A leucine on a loop of the target, a DUF6950 domain-containing protein from Alphaproteobacteria, sat at the heart of the binding site, ringed by side chains of the starting nanobody. Every structure and binding effect described here was computed rather than measured.

Target sequence: MSRADRLRVFLSRLEGKPVIWGRDDCSAAPALWWSEETGIPVRLPVYSSKEEADAIRNRMGGLSEAWQQIADQVGAVERFWTLQNPPEAGDVGIVRTRLYGEIGGICGAGGILIVRKDNGGWHPFGPIREYVKVFATP

Starting nanobody: ELQLVESGGGLVQAGGSLTVSCAASGRTFSILIMGWSRQAPGKERELVAVIFSGGGTSYADTVKGRFTISRDNAKNTLYLQMNSLKPEDTAMYYCAAELWDRGNTVYWGQGTQVTVSG

Backbone model:
Amino acid sequence: MSRADRLRVFLSRLEGKPVIWGRDDCSAAPALWWSEETGIPVRLPVYSSKEEADAIRNRMGGLSEAWQQIADQVGAVERFWTLQNPPEAGDVGIVRTRLYGEIGGICGAGGILIVRKDNGGWHPFGPIREYVKVFATP
Amino acid sequence: ELQLVESGGGLVQAGGSLTVSCAASGRTFSILIMGWSRQAPGKERELVAVIFSGGGTSYADTVKGRFTISRDNAKNTLYLQMNSLKPEDTAMYYCAAELWDRGNTVYWGQGTQVTVSG
């Protein structure tokens, strides 16, 4: 089974299912995918609500800093990217929005970022032209 | 092109409620985030509330618990329900949208005036 097939299966498993904060919410779902695809356990901070997640993120210095600390723990490596050579499908990435700030997701093909929806499923958007960080999924 | 048109502003007494609306037309498929900003005379524009296409919301501390942002996807209309209004909420309220396929570009409406007396 290809990575693309495994990603499709992963995304379909969460389709139509509201998030469980601390397990498969928008910040956690990319880490869950990364851990499942690599076989490397990832230990997330413990939280069970959006408010707790926001508080933890703020204490860690923001979403990108929180992800960097987790990446350091598990040995995840940043991937170099360009507009012509975007992140690979299955990588995990963070982008900065003008109206909100940083959001995280799973990279799809062609510069797409796949973001977990609170009410269930996924919202793809892009093509992304600039990332704050991209972590490779080896 | 995306167009944003606000409506529903007006004069309201302190402690009262008001809903402002924003109709979006054009490239609405590409909207990632919509939001409301406000600008009082002599002040900088400040972001009040945002809603993601997936339903997540975020609010400025000054309005949290009093204002509710919502979206009717079938009508491509954004709402801001404002309760327990204070004179300091008096401002021009602007609808904003950020598109996922346009980088750092935010589209703005022309605004609707909200005036809170008392």

That leucine was target L99 (numbering runs sequentially along each chain, not by an antibody scheme). Each trial mutated the best binder so far, called the reference, and was compared with it.

Trial 1 was S58D+E98P. Binder S58, in CDR2, lay against target Y100, while E98, in CDR3, touched target T97, R98 and L99 and hydrogen-bonded to the backbone of the last two. With these swaps, the nanobody ended up a far weaker predicted binder. It could not be placed reliably, perhaps because proline cannot reproduce glutamate's hydrogen bonds.

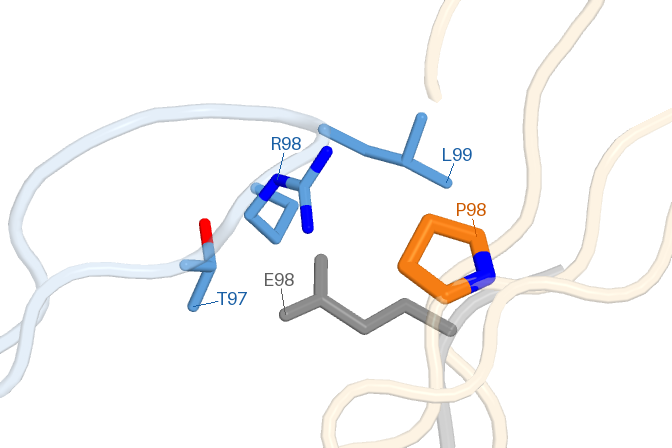
E98P overlaid on the reference pose, with the old side chain gray, the new one orange, and target T97, R98 and L99 blue. Each close-up shows one of several predicted models, with close polar atoms joined by dashes; a bond that most other predictions lack is treated as absent in the text.

Trial 2, G35N+G54H, replaced a CDR1 glycine without steady contact and a CDR2 glycine that grazed target K117, D118 and N119. Given this pair, expected binding was greatly diminished. No dependable complex emerged; either position may have lacked room for a side chain.

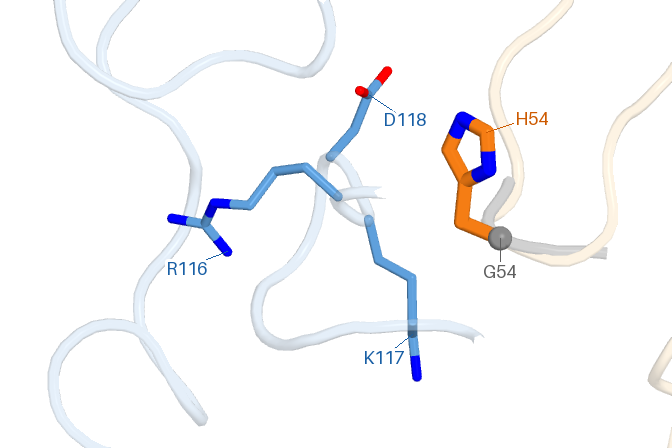
G54H overlaid on the reference pose beside target R116, K117 and D118.

Trial 3, I33L+E98H, changed the CDR1 isoleucine resting on target T97 and L99, along with the hydrogen-bonding glutamate. The predicted effect was much weaker binding. The binder's placement became uncertain, possibly because histidine substitutes poorly for a carboxylate facing backbone amides.

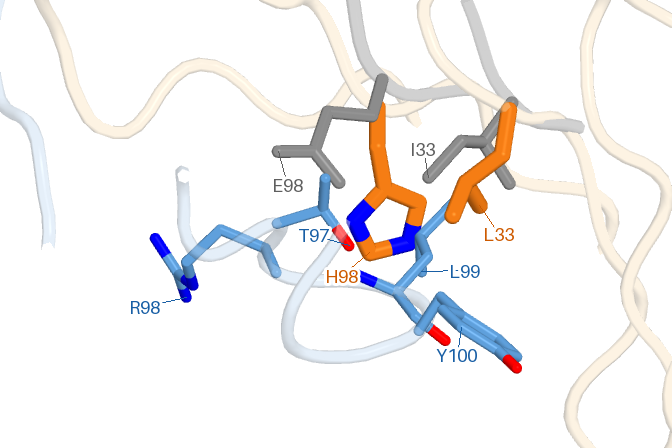
I33L+E98H overlaid on the reference pose beside target T97 through Y100.

Trial 4, V106I, enlarged a CDR3 side chain touching target R98 and L99. In the modelled complex, this change was roughly affinity-neutral and was not kept. Isoleucine met the same partners, so its extra carbon apparently added little.

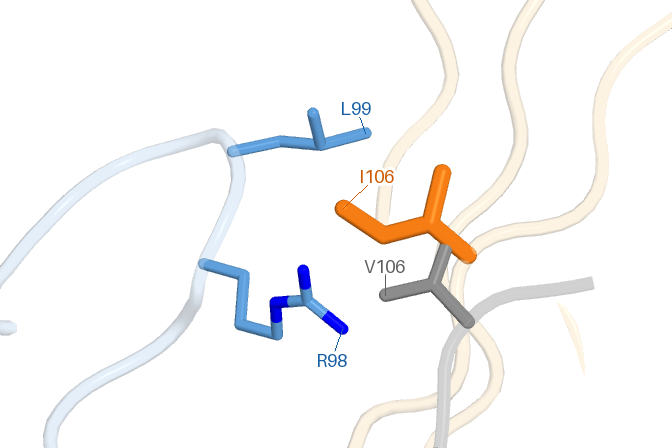
V106I with target R98 and L99.

Trial 5, I33L+T105P, again changed the isoleucine on target T97 and L99, now with a CDR3 threonine that brushed target R98. Estimated affinity was close to that of the reference, which stayed. L33 kept both partners, and P105 had no steady one. Binder W108 replaced L47 against target L99, and G103 gained a backbone hydrogen bond to target R98, while S53 and N104 lost packing. Tolerance of leucine here pointed to E98H as the problem in trial 3.

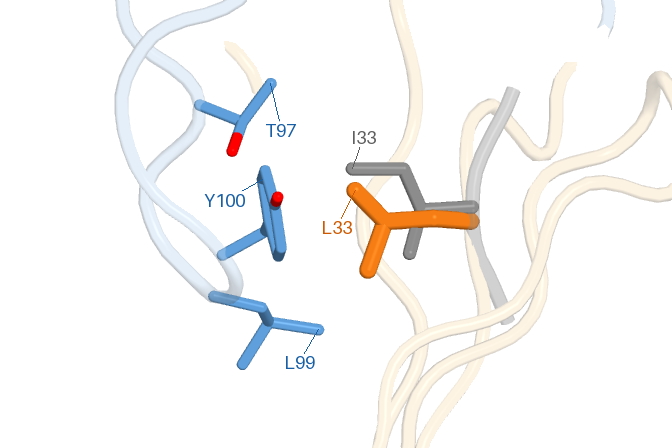
I33L with target T97, L99 and Y100.

Trial 6 made S53Y+T57E in CDR2, where S53 touched and hydrogen-bonded to target H123 and T57 skimmed target K50. Predicted affinity stayed about the same, and the pair was dropped. Y53 lay against target H123 and F125 without the hydrogen bond, while E57 made a backbone hydrogen bond to target K50. Gains and losses may have cancelled.

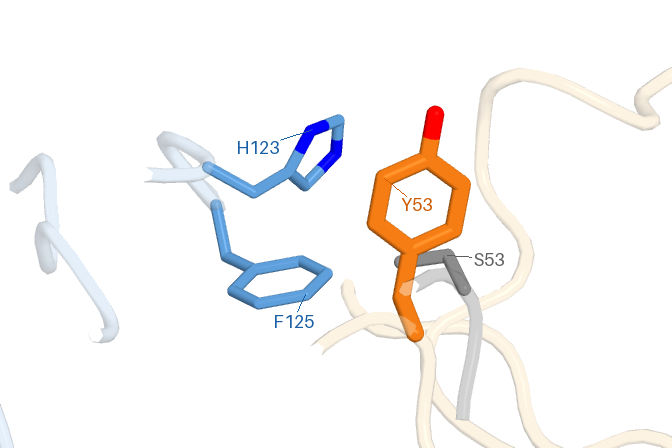
S53Y with target H123 and F125.

Trial 7, F52I+S58G, shrank two CDR2 residues touching target Y100; F52 also met target I103. The resulting nanobody was predicted to bind much like the reference and did not replace it. I52 kept both partners, suggesting that a ring was unnecessary. G58 lost contact, but binder I33 reached target Y100, and S53 traded its hydrogen bond for contact with target F125.

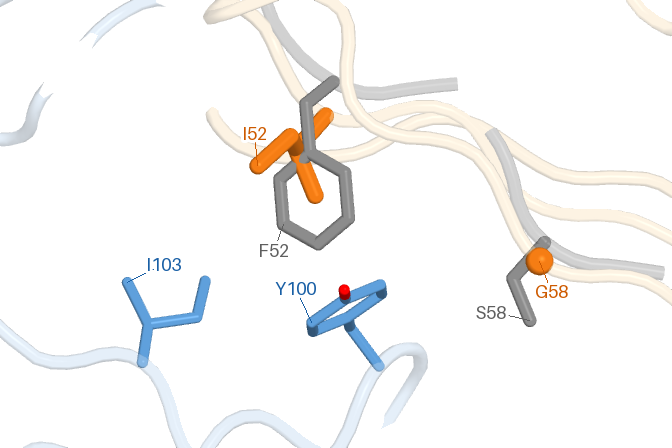
F52I+S58G with target Y100 and I103.

Trial 8, I33R+A97R, replaced the isoleucine on target T97 and L99 and a CDR3 alanine just within reach of that leucine. With both arginines, binding was expected to be sharply diminished. No convincing arrangement was found, plausibly because long, charged side chains suited the leucine's nonpolar surroundings poorly.

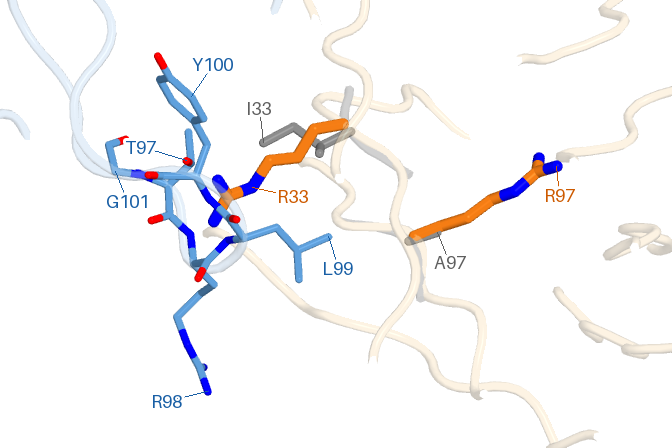
I33R+A97R overlaid on the reference pose beside target T97 through G101.

Trial 9, I33Y+S53V, altered the same isoleucine and the serine bonded to target H123. The computed result was much weaker binding. The complex was poorly defined: tyrosine may have crowded the target loop, and valine had no hydroxyl to offer.

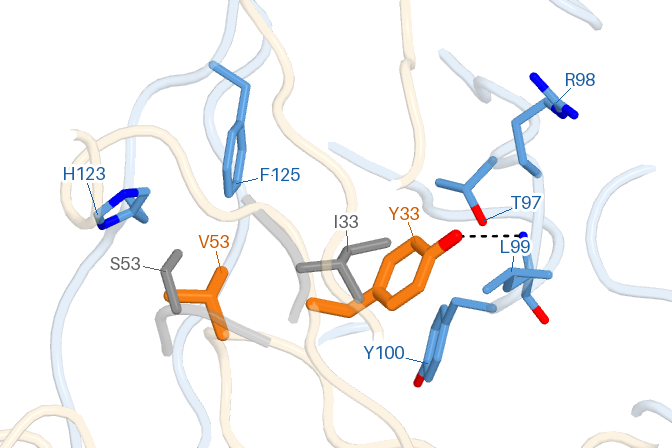
I33Y+S53V with target T97 through Y100, H123 and F125.

Trial 10 was E98T+N104E in CDR3. Binder E98 held the target loop's backbone, and N104 touched target R98 and made a backbone hydrogen bond to it. The change was modelled as strongly affinity-reducing. No trustworthy placement remained; threonine was perhaps too short to replace glutamate, although N104E may have contributed.

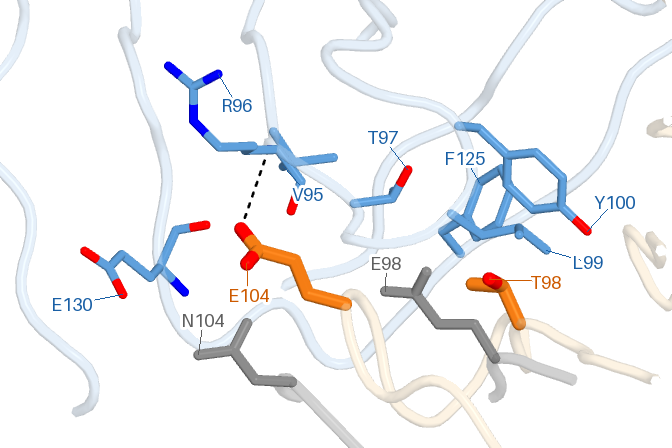
E98T+N104E with target residues including R96, T97 and L99.

Trial 11, I33T, changed only the isoleucine on target T97 and L99. Estimated affinity was far lower than that of the reference. The binder had no well-defined position, suggesting that a smaller, polar residue could not supply the hydrophobic packing needed here.

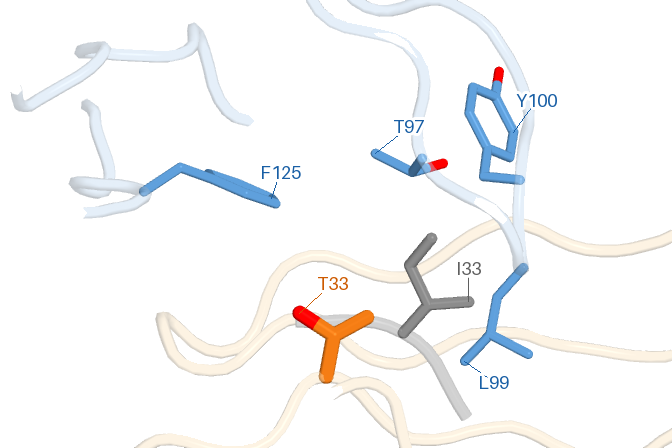
I33T with target T97, L99, Y100 and F125.

Trial 12, V50I+N104D, changed a CDR2 valine against target L99 and the asparagine on target R98. Predicted affinity held roughly level, and neither mutation was kept. I50 met target Y100 instead, D104 only grazed target R98, and binder S53 lost its packing against target H123. The asparagine's contacts thus seemed dispensable.

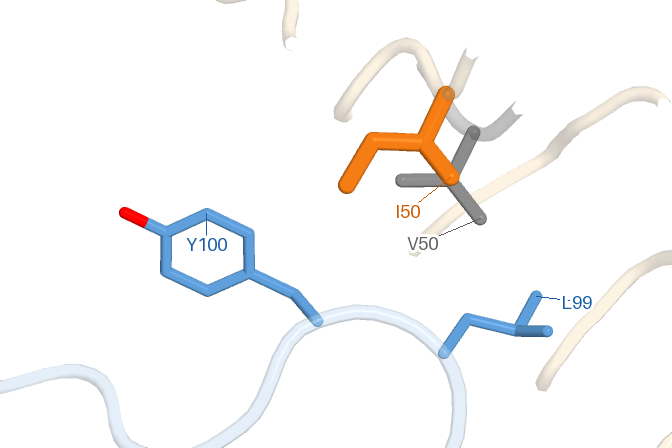
V50I with target L99 and Y100.

Trial 13, L32F+G54N, enlarged a CDR1 leucine on target F125 and the glycine near target K117 through N119. These swaps left a far weaker predicted binder. Its placement was unresolved. Both trials replacing G54 had fared badly, hinting at a need for glycine's size or flexibility, but neither isolated it.

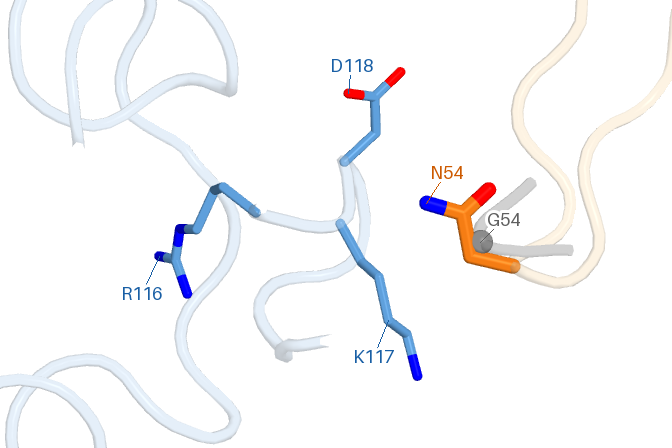
G54N with target R116, K117 and D118.

Trial 14, I33L+G56D, changed the isoleucine on target T97 and L99 and a CDR2 glycine that lightly touched target D118. Given these mutations, expected binding improved, and the variant became the reference. L33 kept its partners, while D56 lay against target K117 and D118 and hydrogen-bonded to the latter's backbone, despite their like charges. Binder W108 replaced L47 on target L99, and W100 lost target F125. Since I33L had appeared in a neutral pair, the aspartate's contacts were a plausible explanation, though G56D was never tested alone.

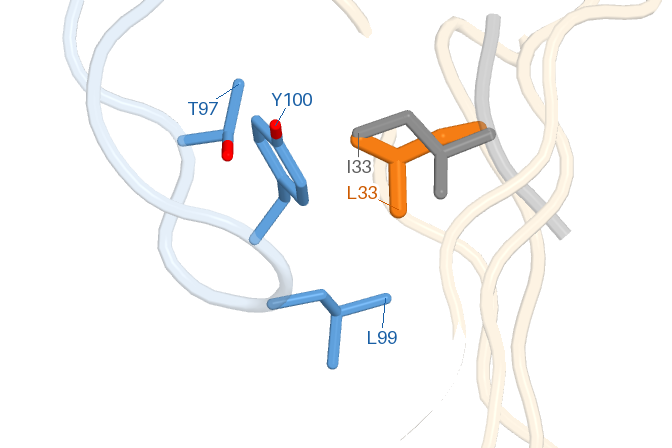
I33L with target T97, L99 and Y100.

Trial 15, L33N+R102E, replaced the new leucine on target T97 and L99 and a CDR3 arginine that skirted target R129. The predicted consequence was much weaker binding. No reliable complex was obtained. As with threonine, polarity at position 33 may have been responsible, though the charge reversal could also have mattered.

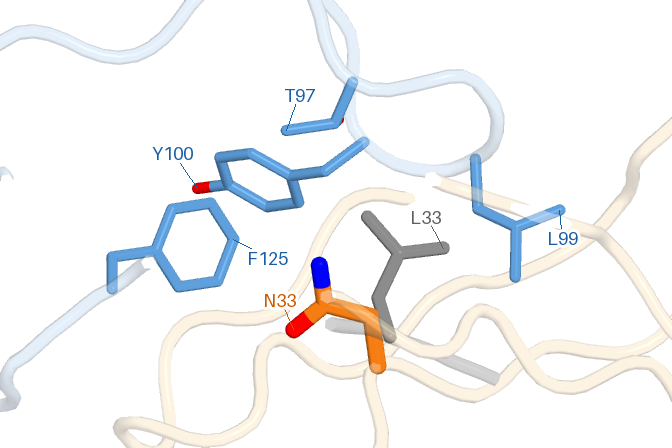
L33N with target T97, L99, Y100 and F125.

Trial 16, F29S+S58A, changed a CDR1 phenylalanine with no lasting target contact and the serine on target Y100. In the modelled complex, the pair was affinity-enhancing, and both were carried forward. S29 still had no steady partner, and A58 stayed on the tyrosine. Binder T57 gained a backbone hydrogen bond to target K50, and W100 regained target F125. Alanine may have suited the aromatic ring better, or S29 may have let the loops resettle.

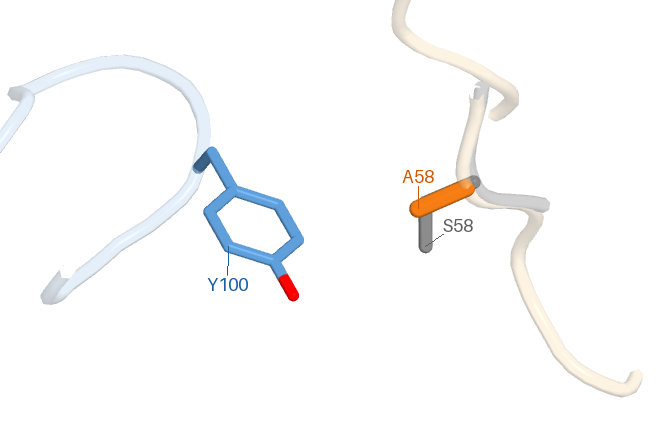
S58A with target Y100.

Trial 17, L32I, reshaped the CDR1 leucine that by then touched target T97 and F125. Estimated affinity was higher than that of the reference, and the mutation was kept. I32 retained only F125, binder W100 picked up target T97, and N104 lost a hydrogen bond to the backbone of target R96. Isoleucine's different branching may have allowed the tryptophan a closer fit.

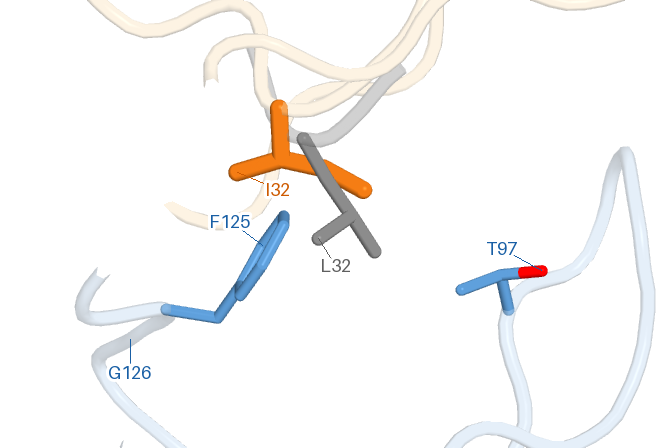
L32I with target T97, F125 and G126.

The best design overall carried F29S+L32I+I33L+G56D+S58A. It was predicted to bind far better than the start, with a confidently modelled interface.

Final nanobody: ELQLVESGGGLVQAGGSLTVSCAASGRTSSIILMGWSRQAPGKERELVAVIFSGGDTAYADTVKGRFTISRDNAKNTLYLQMNSLKPEDTAMYYCAAELWDRGNTVYWGQGTQVTVSG

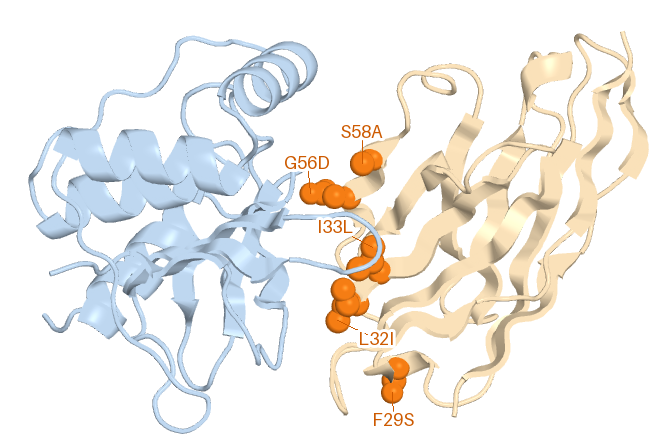
The whole final complex, with the target pale blue, the binder pale orange and the mutated side chains as orange spheres.

The predictions favored a binder that surrounded target L99 with nonpolar side chains, here L33, A96, V106 and W108, while E98 hydrogen-bonded to that loop's backbone. Binder position 33 accepted leucine or isoleucine, and every variant lacking E98 fared much worse, though each carried a second mutation. Target Y100 was covered by binder L47, V50, F52 and the small A58, and target F125 by I32, F52 and W100. Isoleucine was preferred over leucine at binder position 32 and tolerated at 50, 52 and 106.

Hydrogen bonds completed the modelled interface: binder S53 to target H123, D56 to the backbone of target D118, and the binder's backbone to target K50, R98 and R129. The predictions argued against polar, charged or aromatic residues at binder position 33, against replacing E98 and, more tentatively, against adding a side chain at G54. They favored keeping the hydrophobic center, adjusting its shape gently and adding polar contacts around it.